# A helical minibinder against the ATP synthase epsilon chain

This site asks a binder to cover greasy patches on both strands and helices while also accommodating the acidic and basic side chains scattered among them. The target is the ATP synthase epsilon chain from Bacillota, and the binder is a helical miniprotein of 71 residues.

Target sequence: MPKGLKGKDDMRIRVIVPNGMVLEREALKITAPGTEGFFQVLPRHVSSSWSLRQGVLTVLGEDGEEHMAIDEGFLVKQDDLVIVTCLRAMRGESLETLLESVDRSFRETEEKEQQLKEVLVKLETETLKSFMDLG

Starting binder: SMEELYGWARWYLELNNLLKAYEIIREELDADDDADDDDRREVQRKIDEVKAEIEEAKGEILREAEELANQ

The predicted pose of the binder on its target:
Amino acid sequence: MPKGLKGKDDMRIRVIVPNGMVLEREALKITAPGTEGFFQVLPRHVSSSWSLRQGVLTVLGEDGEEHMAIDEGFLVKQDDLVIVTCLRAMRGESLETLLESVDRSFRETEEKEQQLKEVLVKLETETLKSFMDLG
Amino acid sequence: SMEELYGWARWYLELNNLLKAYEIIREELDADDDADDDDRREVQRKIDEVKAEIEEAKGEILREAEELANQ
């Protein structure tokens, strides 16, 4: 017997960073690092949005939990669709390893320079010309 | 200052990603003939709001870059 013709008690989560989608799957429960603390999203939660701080996103599916380290961003739920946007995301094998990666990797000065360079490229030639004249 | 420029640049990137999220949601609502028109309008309002915030952040980045160029 099929498990039902539609996923009425689950959600579909997509995790998106500036250069693409890093995860798309079903979710029974999502635990996310909100700016005011960790929070959980269930399928019947009303449509809402939250600000995220850097931390670990946990997605519970039928086969167990999956963890992902994320940088600052947003979680937007509309009906059963959940979109997480963040500046960086990193998949890992364990929660502890991901927590260590978040604490070290997302705070380094080189990351700030890379993010600024990406913004300047997006803002077109005028911004780059002004910035290059600094040197 | 460079710290202010970094702050606005991060915010600009965050807003562009948030815009992507709302645009994806809007496309899903547009593809669903049964979707509530009130939901479509509310999501479009959010898109318009984020676009305005993006333009503000862009202006702040350019202002900070100009200040640094004059130091």

All structures and effects on binding here are computed, not measured. Each design is compared with the baseline, the best design up to that point, and every mutation is in the binder. Its helix 1 makes most of the starting contacts, with a smaller contribution from helix 2.

## The strand face and the middle of helix 1

The first design combines Leu18Lys and Glu28Arg, and is predicted to be a far worse binder. In the baseline, Leu18 packs against target Phe74, while Glu28 forms a salt bridge with target Arg14 and rests on target Leu81. The variant cannot be placed with confidence. Putting a charge against an aromatic ring or beside a like charge could each be responsible.

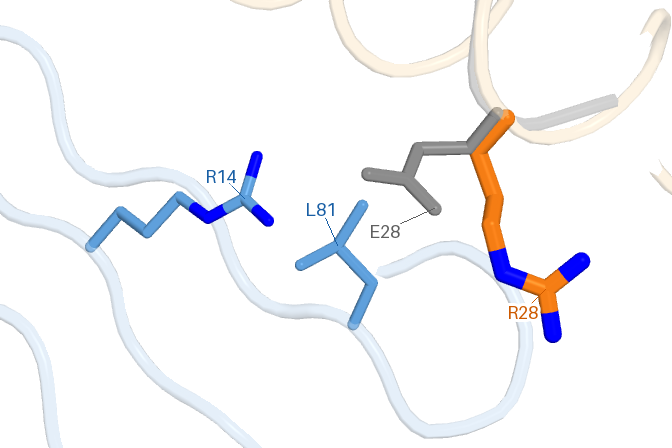
Glu28Arg near target Arg14 and Leu81, with the variant laid onto the earlier pose, the old side chain gray, the new one orange and target residues blue. Throughout, dashed lines are the polar contacts of just the one model drawn; the text counts only contacts that most of the models share.

The predicted effect of Glu28Lys alone is strongly negative. Again there is no reliable pose, so reversing this charge is enough to do the damage. Presumably target Arg14 repels a basic side chain where it attracted the glutamate.

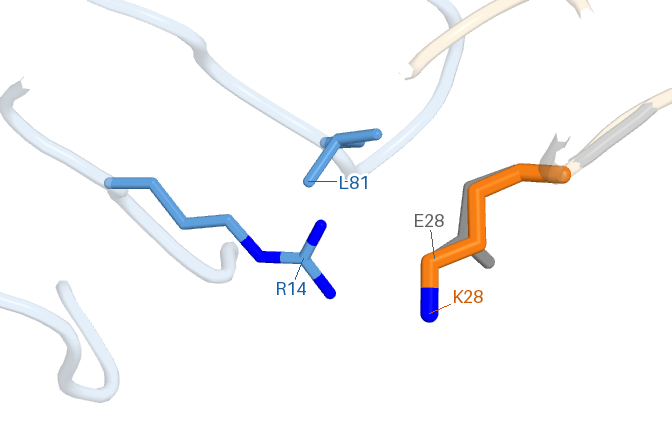
Glu28Lys, laid onto the earlier pose, beside target Arg14 and Leu81.

If you make Leu13Ser, Ala21Thr and Ile24Tyr together, predicted binding falls steeply. Leu13 normally lies against target Gln115 and Val119, Ala21 sits on target Ile83, and Ile24 only grazes target Arg14, Ile16 and Ile83. Serine offers less nonpolar surface and the other replacements add bulk, but without a trustworthy pose the blame cannot be divided.

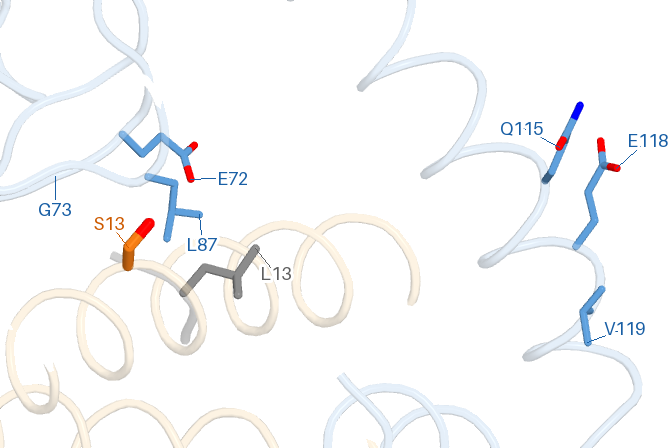
Leu13Ser with target Leu87, Gln115, Glu118 and Val119.

The combination of Glu3Leu, Asn17Gln and Ala21Leu is likely a major setback in the prediction. Leucine cannot keep Glu3's salt bridge to target Lys112. Glutamine lengthens Asn17, which touches target Pro18 and Thr85 and hydrogen bonds to the backbone of target Cys86, and Leu21 may crowd target Ile83. These remain guesses, since the placement is uncertain.

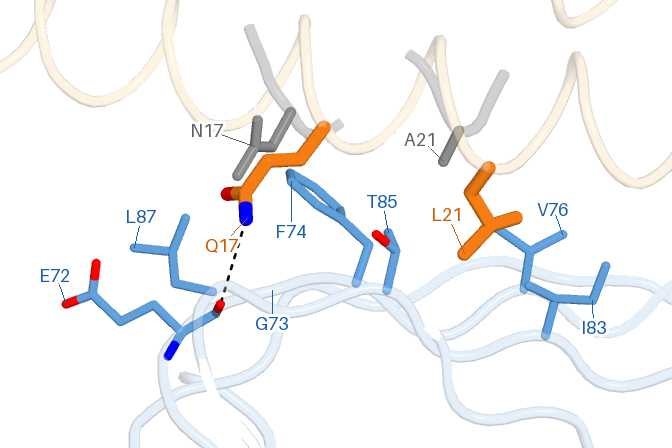
Asn17Gln and Ala21Leu among target Phe74, Val76, Ile83 and Thr85.

The Leu13Trp and Leu18Tyr variant seems, by computation, to bind far less strongly than the baseline. Aromatic rings replace the leucines that meet target Val119 and Phe74, and no dependable pose emerges. At least one ring may be too large here. The starting sequence remains the baseline.

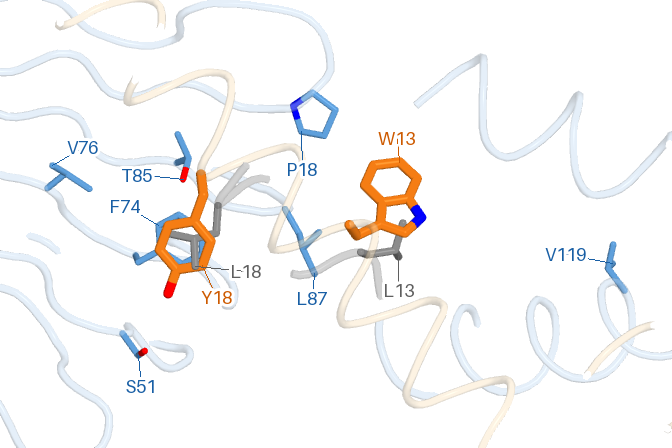
Leu13Trp and Leu18Tyr with target Phe74, Val76, Leu87 and Val119.

## The flanks of helix 1 and the face of helix 2

Compared with the baseline, the binder carrying Glu14Leu, Tyr22Trp and Ala65Leu shows a large gain in predicted affinity. Glu14 sat uncomfortably near target Glu72; leucine removes that like charge, keeps the contact with target Leu87 and packs against target Glu72 and Phe74. Trp22 covers target Val76, as the tyrosine did. On helix 2, Leu65 reaches target Leu120, Thr127 and Phe131, where alanine had no steady contact. Relieved repulsion and added hydrophobic burial are both plausible causes, and all three mutations enter the baseline together.

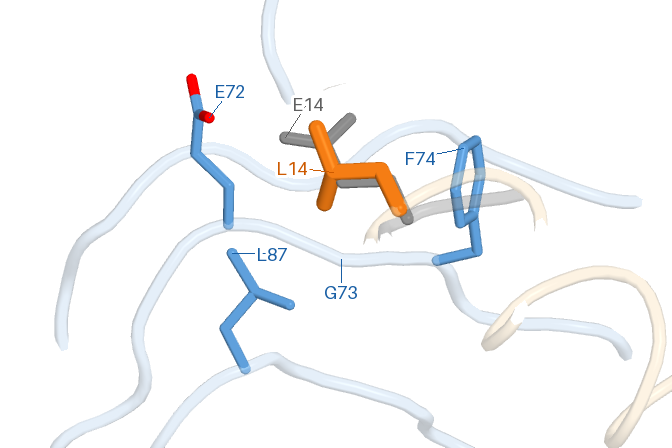
Glu14Leu beside target Glu72, Phe74 and Leu87.

Next come Tyr12Asn and Lys20Arg, which give a better binder by prediction. Asn12 keeps target Val119 but gives up the tyrosine's contacts with target Lys122 and Leu123. Lys20 only brushed target Pro18, whereas Arg20 lies on target Ile16 and hydrogen bonds to the backbone of target Val17. The arginine is the more obvious explanation, though it is not tested alone. Both are carried forward.

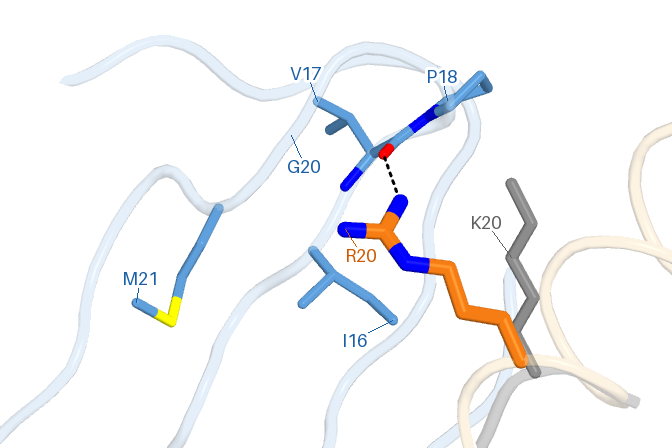
Lys20Arg near target Ile16, Val17 and Pro18.

The computed effect of Arg20Ile, Val43Ile and Leu65Ile is negative. Ile20 has no steady hold on the target, and binder Asn12 comes away from target Val119. On helix 2, Ile43 still skims target Gln78 and Ile65 still meets target Leu120, while binder Asp39 gains a hydrogen bond to that glutamine. Losing the arginine's reach and polar tip is the likeliest cost.

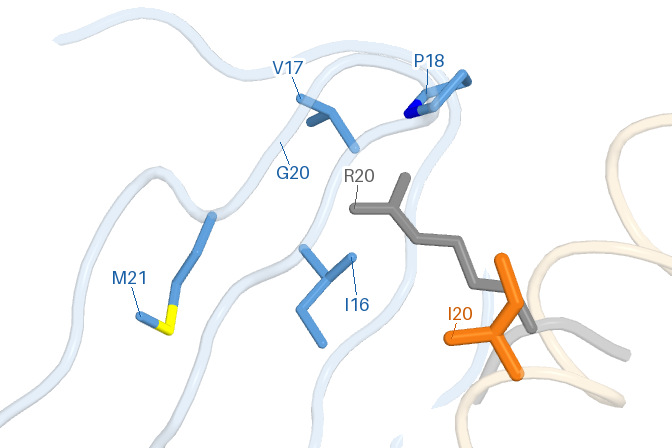
Arg20Ile near target Ile16, Val17 and Pro18.

## Between the acidic loop and the target's helix

If you make Arg10Gln and Leu18Tyr, predicted binding goes down. Arg10 forms salt bridges with target Asp71 and Glu72, hydrogen bonds to target Gln115 and packs on target Leu87; glutamine retains only the packing. Tyr18 keeps target Phe74, adds target Val76 and hydrogen bonds to target Ser49. The lost charge pairing may outweigh those additions.

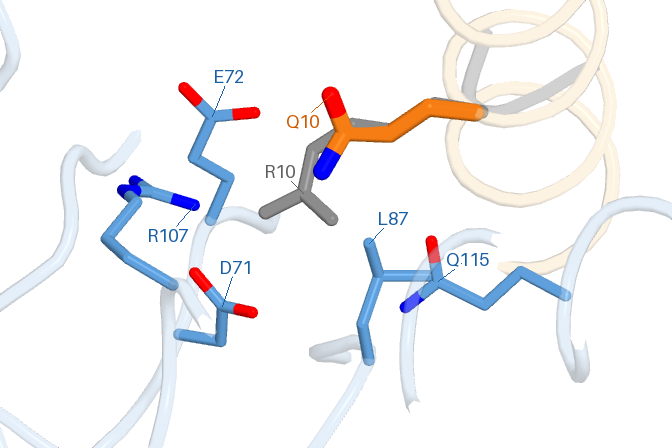
Arg10Gln with target Asp71, Glu72, Leu87 and Gln115.

Tyr6Leu is likely a setback for predicted affinity. The tyrosine spans Lys112, Glu113 and Leu116 on the target's helix, but leucine reaches only Leu116. A broad ring seems better able to cover the aliphatic stems of those charged residues.

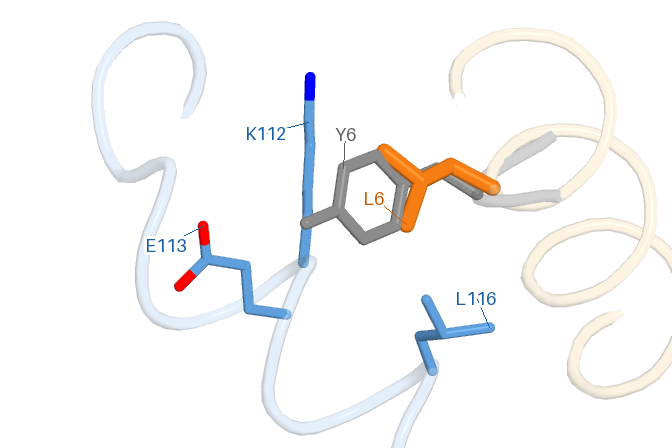
Tyr6Leu against target Lys112, Glu113 and Leu116.

The variant with Arg10Gln and Arg20Glu appears, as modelled, to bind much less strongly than the baseline. Gln10 holds target Leu87 and this time the hydrogen bond to target Gln115, but has no salt bridges. Glu20 hardly reaches target Ile16 and, being an acceptor, cannot stand in for arginine at the backbone of target Val17. Binder Asn12 also loses target Val119.

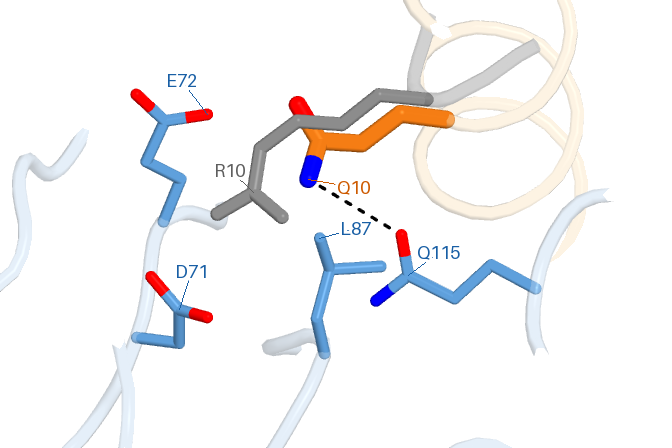
Arg10Gln with target Asp71, Glu72, Leu87 and Gln115.

Against the baseline, the binder carrying Leu13Lys shows a large loss of predicted affinity. Lysine keeps target Leu87 and finds a salt bridge with target Glu118, but abandons target Gln115 and Val119. Binder Arg20 also loses its hydrogen bond to the target backbone. Evidently an ion pair is poor compensation for the leucine's fit.

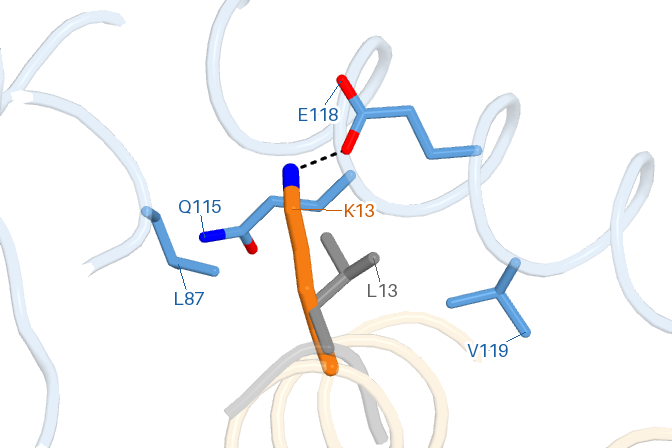
Leu13Lys among target Leu87, Gln115, Glu118 and Val119.

Arg10Tyr with Arg20Lys is predicted to make a far worse binder. Tyr10 hydrogen bonds to target Glu72 and packs there and on target Leu87, Lys112 and Leu116, but the salt bridges are gone. Nearby, binder Leu5 and Ala9 leave target Leu116, and binder Tyr6 leaves target Lys112, suggesting that the ring displaces its neighbours. Lys20 keeps target Ile16 without the backbone hydrogen bond.

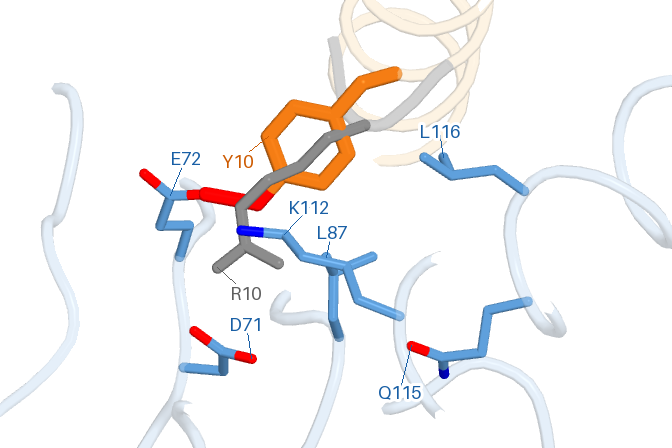
Arg10Tyr with target Asp71, Glu72, Leu87, Lys112 and Leu116.

The modelled effect of Leu14Phe is strongly negative. Leucine fits against target Glu72 and Leu87, while the phenylalanine variant has no convincing pose. Hydrophobicity alone is not enough, and the rigid ring probably exceeds the available space.

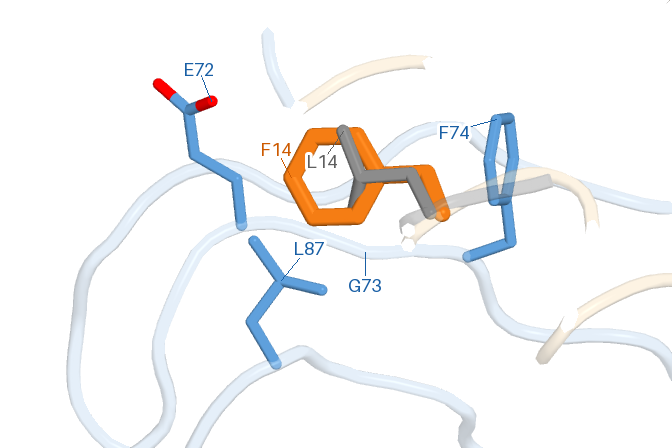
Leu14Phe beside target Glu72, Phe74 and Leu87.

If you make Arg10Leu and Arg20Leu, expected binding drops. Leu10 trades the acidic loop for target Leu116, and Leu20 only brushes target Ile16 and Thr85. Binder Leu5 moves from target Leu116 to Leu120, and binder Tyr6 loses target Lys112 and Glu113. The new greasy contacts apparently do not repay the arginines' polar ones.

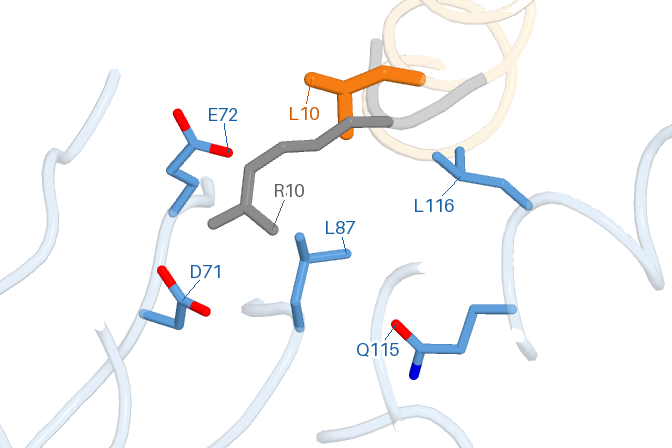
Arg10Leu with target Asp71, Glu72, Leu87 and Leu116.

## Around target Thr85 and Leu87

Asn17Tyr is likely a major setback for computed binding. The ring spreads over target Pro18, Thr85, Cys86 and Leu87, and a backbone hydrogen bond to target Thr85 replaces the asparagine's bond to target Cys86. However, the whole binder shifts: its Leu5 and Ala9 lose target Leu116, and its Tyr6 loses target Lys112. The ring seems to act as a wedge.

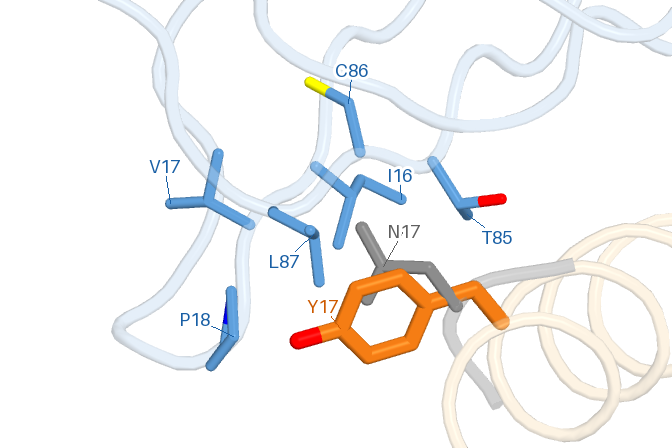
Asn17Tyr among target Pro18, Thr85, Cys86 and Leu87.

The Leu13Thr variant is predicted to bind less strongly than the baseline. Threonine just grazes target Leu87 and no longer packs on target Gln115 or Val119, while binder Asn17 loses its hydrogen bond to target Cys86. The side chain is probably too short and polar for this gap.

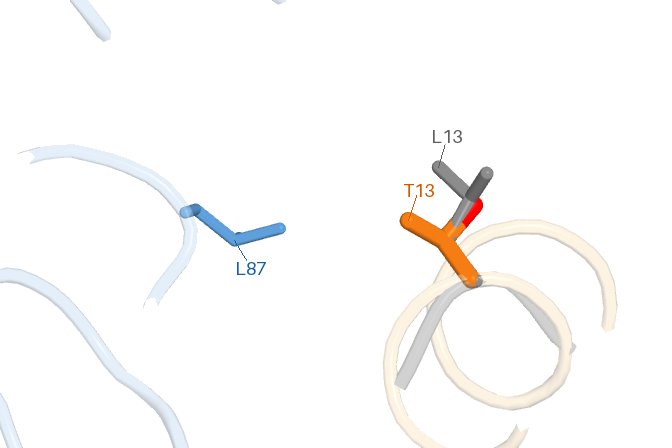
Leu13Thr near target Leu87, with the old binder laid onto the new pose.

Relative to the baseline, the binder carrying Asn17Gly shows a gain in predicted affinity. Glycine gives up the side-chain contacts with target Pro18, Thr85 and Cys86, and makes a backbone hydrogen bond to target Thr85. Tyr17 made that bond too, so it cannot be the whole explanation. More likely, having no side chain lets the helix sit close without disturbing its other contacts. Gly17 joins the baseline.

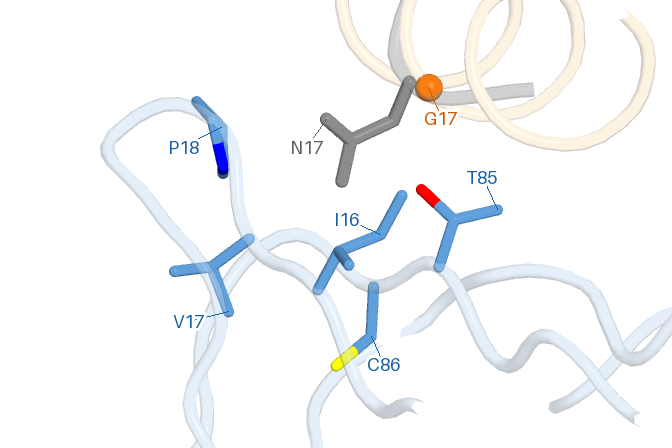
Asn17Gly beside target Pro18, Thr85 and Cys86.

Gly17Ile with Glu66Asn gives a far worse binder by prediction. Ile17 keeps the backbone hydrogen bond and adds packing on target Phe74, Thr85, Cys86 and Leu87. Yet the pose shifts, with the same losses at target Lys112 and Leu116 seen for Tyr17, which points to bulk at this position. Asn66 also drops the glutamate's contact with target Phe131 and may share the blame.

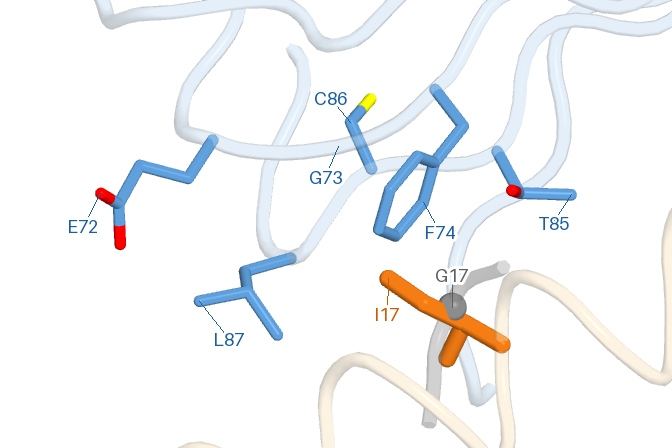
Gly17Ile among target Phe74, Thr85, Cys86 and Leu87.

## The assembled interface

The best design overall carries Tyr12Asn, Glu14Leu, Asn17Gly, Lys20Arg, Tyr22Trp and Ala65Leu. It is predicted to bind far better than the start, with a confidently modelled interface.

Its sequence: SMEELYGWARWNLLLNGLLRAWEIIREELDADDDADDDDRREVQRKIDEVKAEIEEAKGEILRELEELANQ

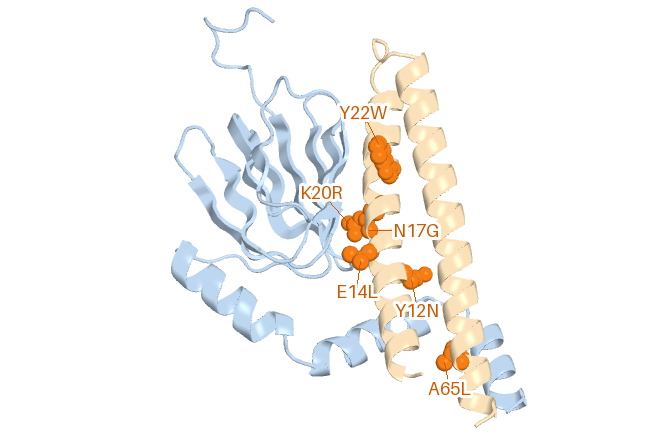
The final complex, with the target pale blue, the binder pale orange and side chains that differ from the start as orange spheres.

The predictions favor a close-fitting helix 1 with complementary charges along it. Binder position 28 suits an acid facing target Arg14, and position 10 an arginine facing target Asp71 and Glu72. Arginine also looks preferable at 20, beside target Ile16, although neither arginine is ever changed alone.

Between these, the binder does best with leucine at 13, against target Gln115 and Val119, leucine at 14, against target Glu72 and Leu87, and glycine at 17, over target Thr85. Tyrosine at 6 covers the target's helix better than leucine. Binder Leu18, Ala21 and Trp22 cover target Phe74, Ile83 and Val76, and binder Leu65 meets target Leu128 and Phe131, though their separate contributions are unresolved.

The predictions disfavor a positive charge at binder position 28, charged or small polar residues at 13, phenylalanine at 14 and bulk at 17. Above all, they argue against side chains that gain local contacts while prying the rest of the helix off the target.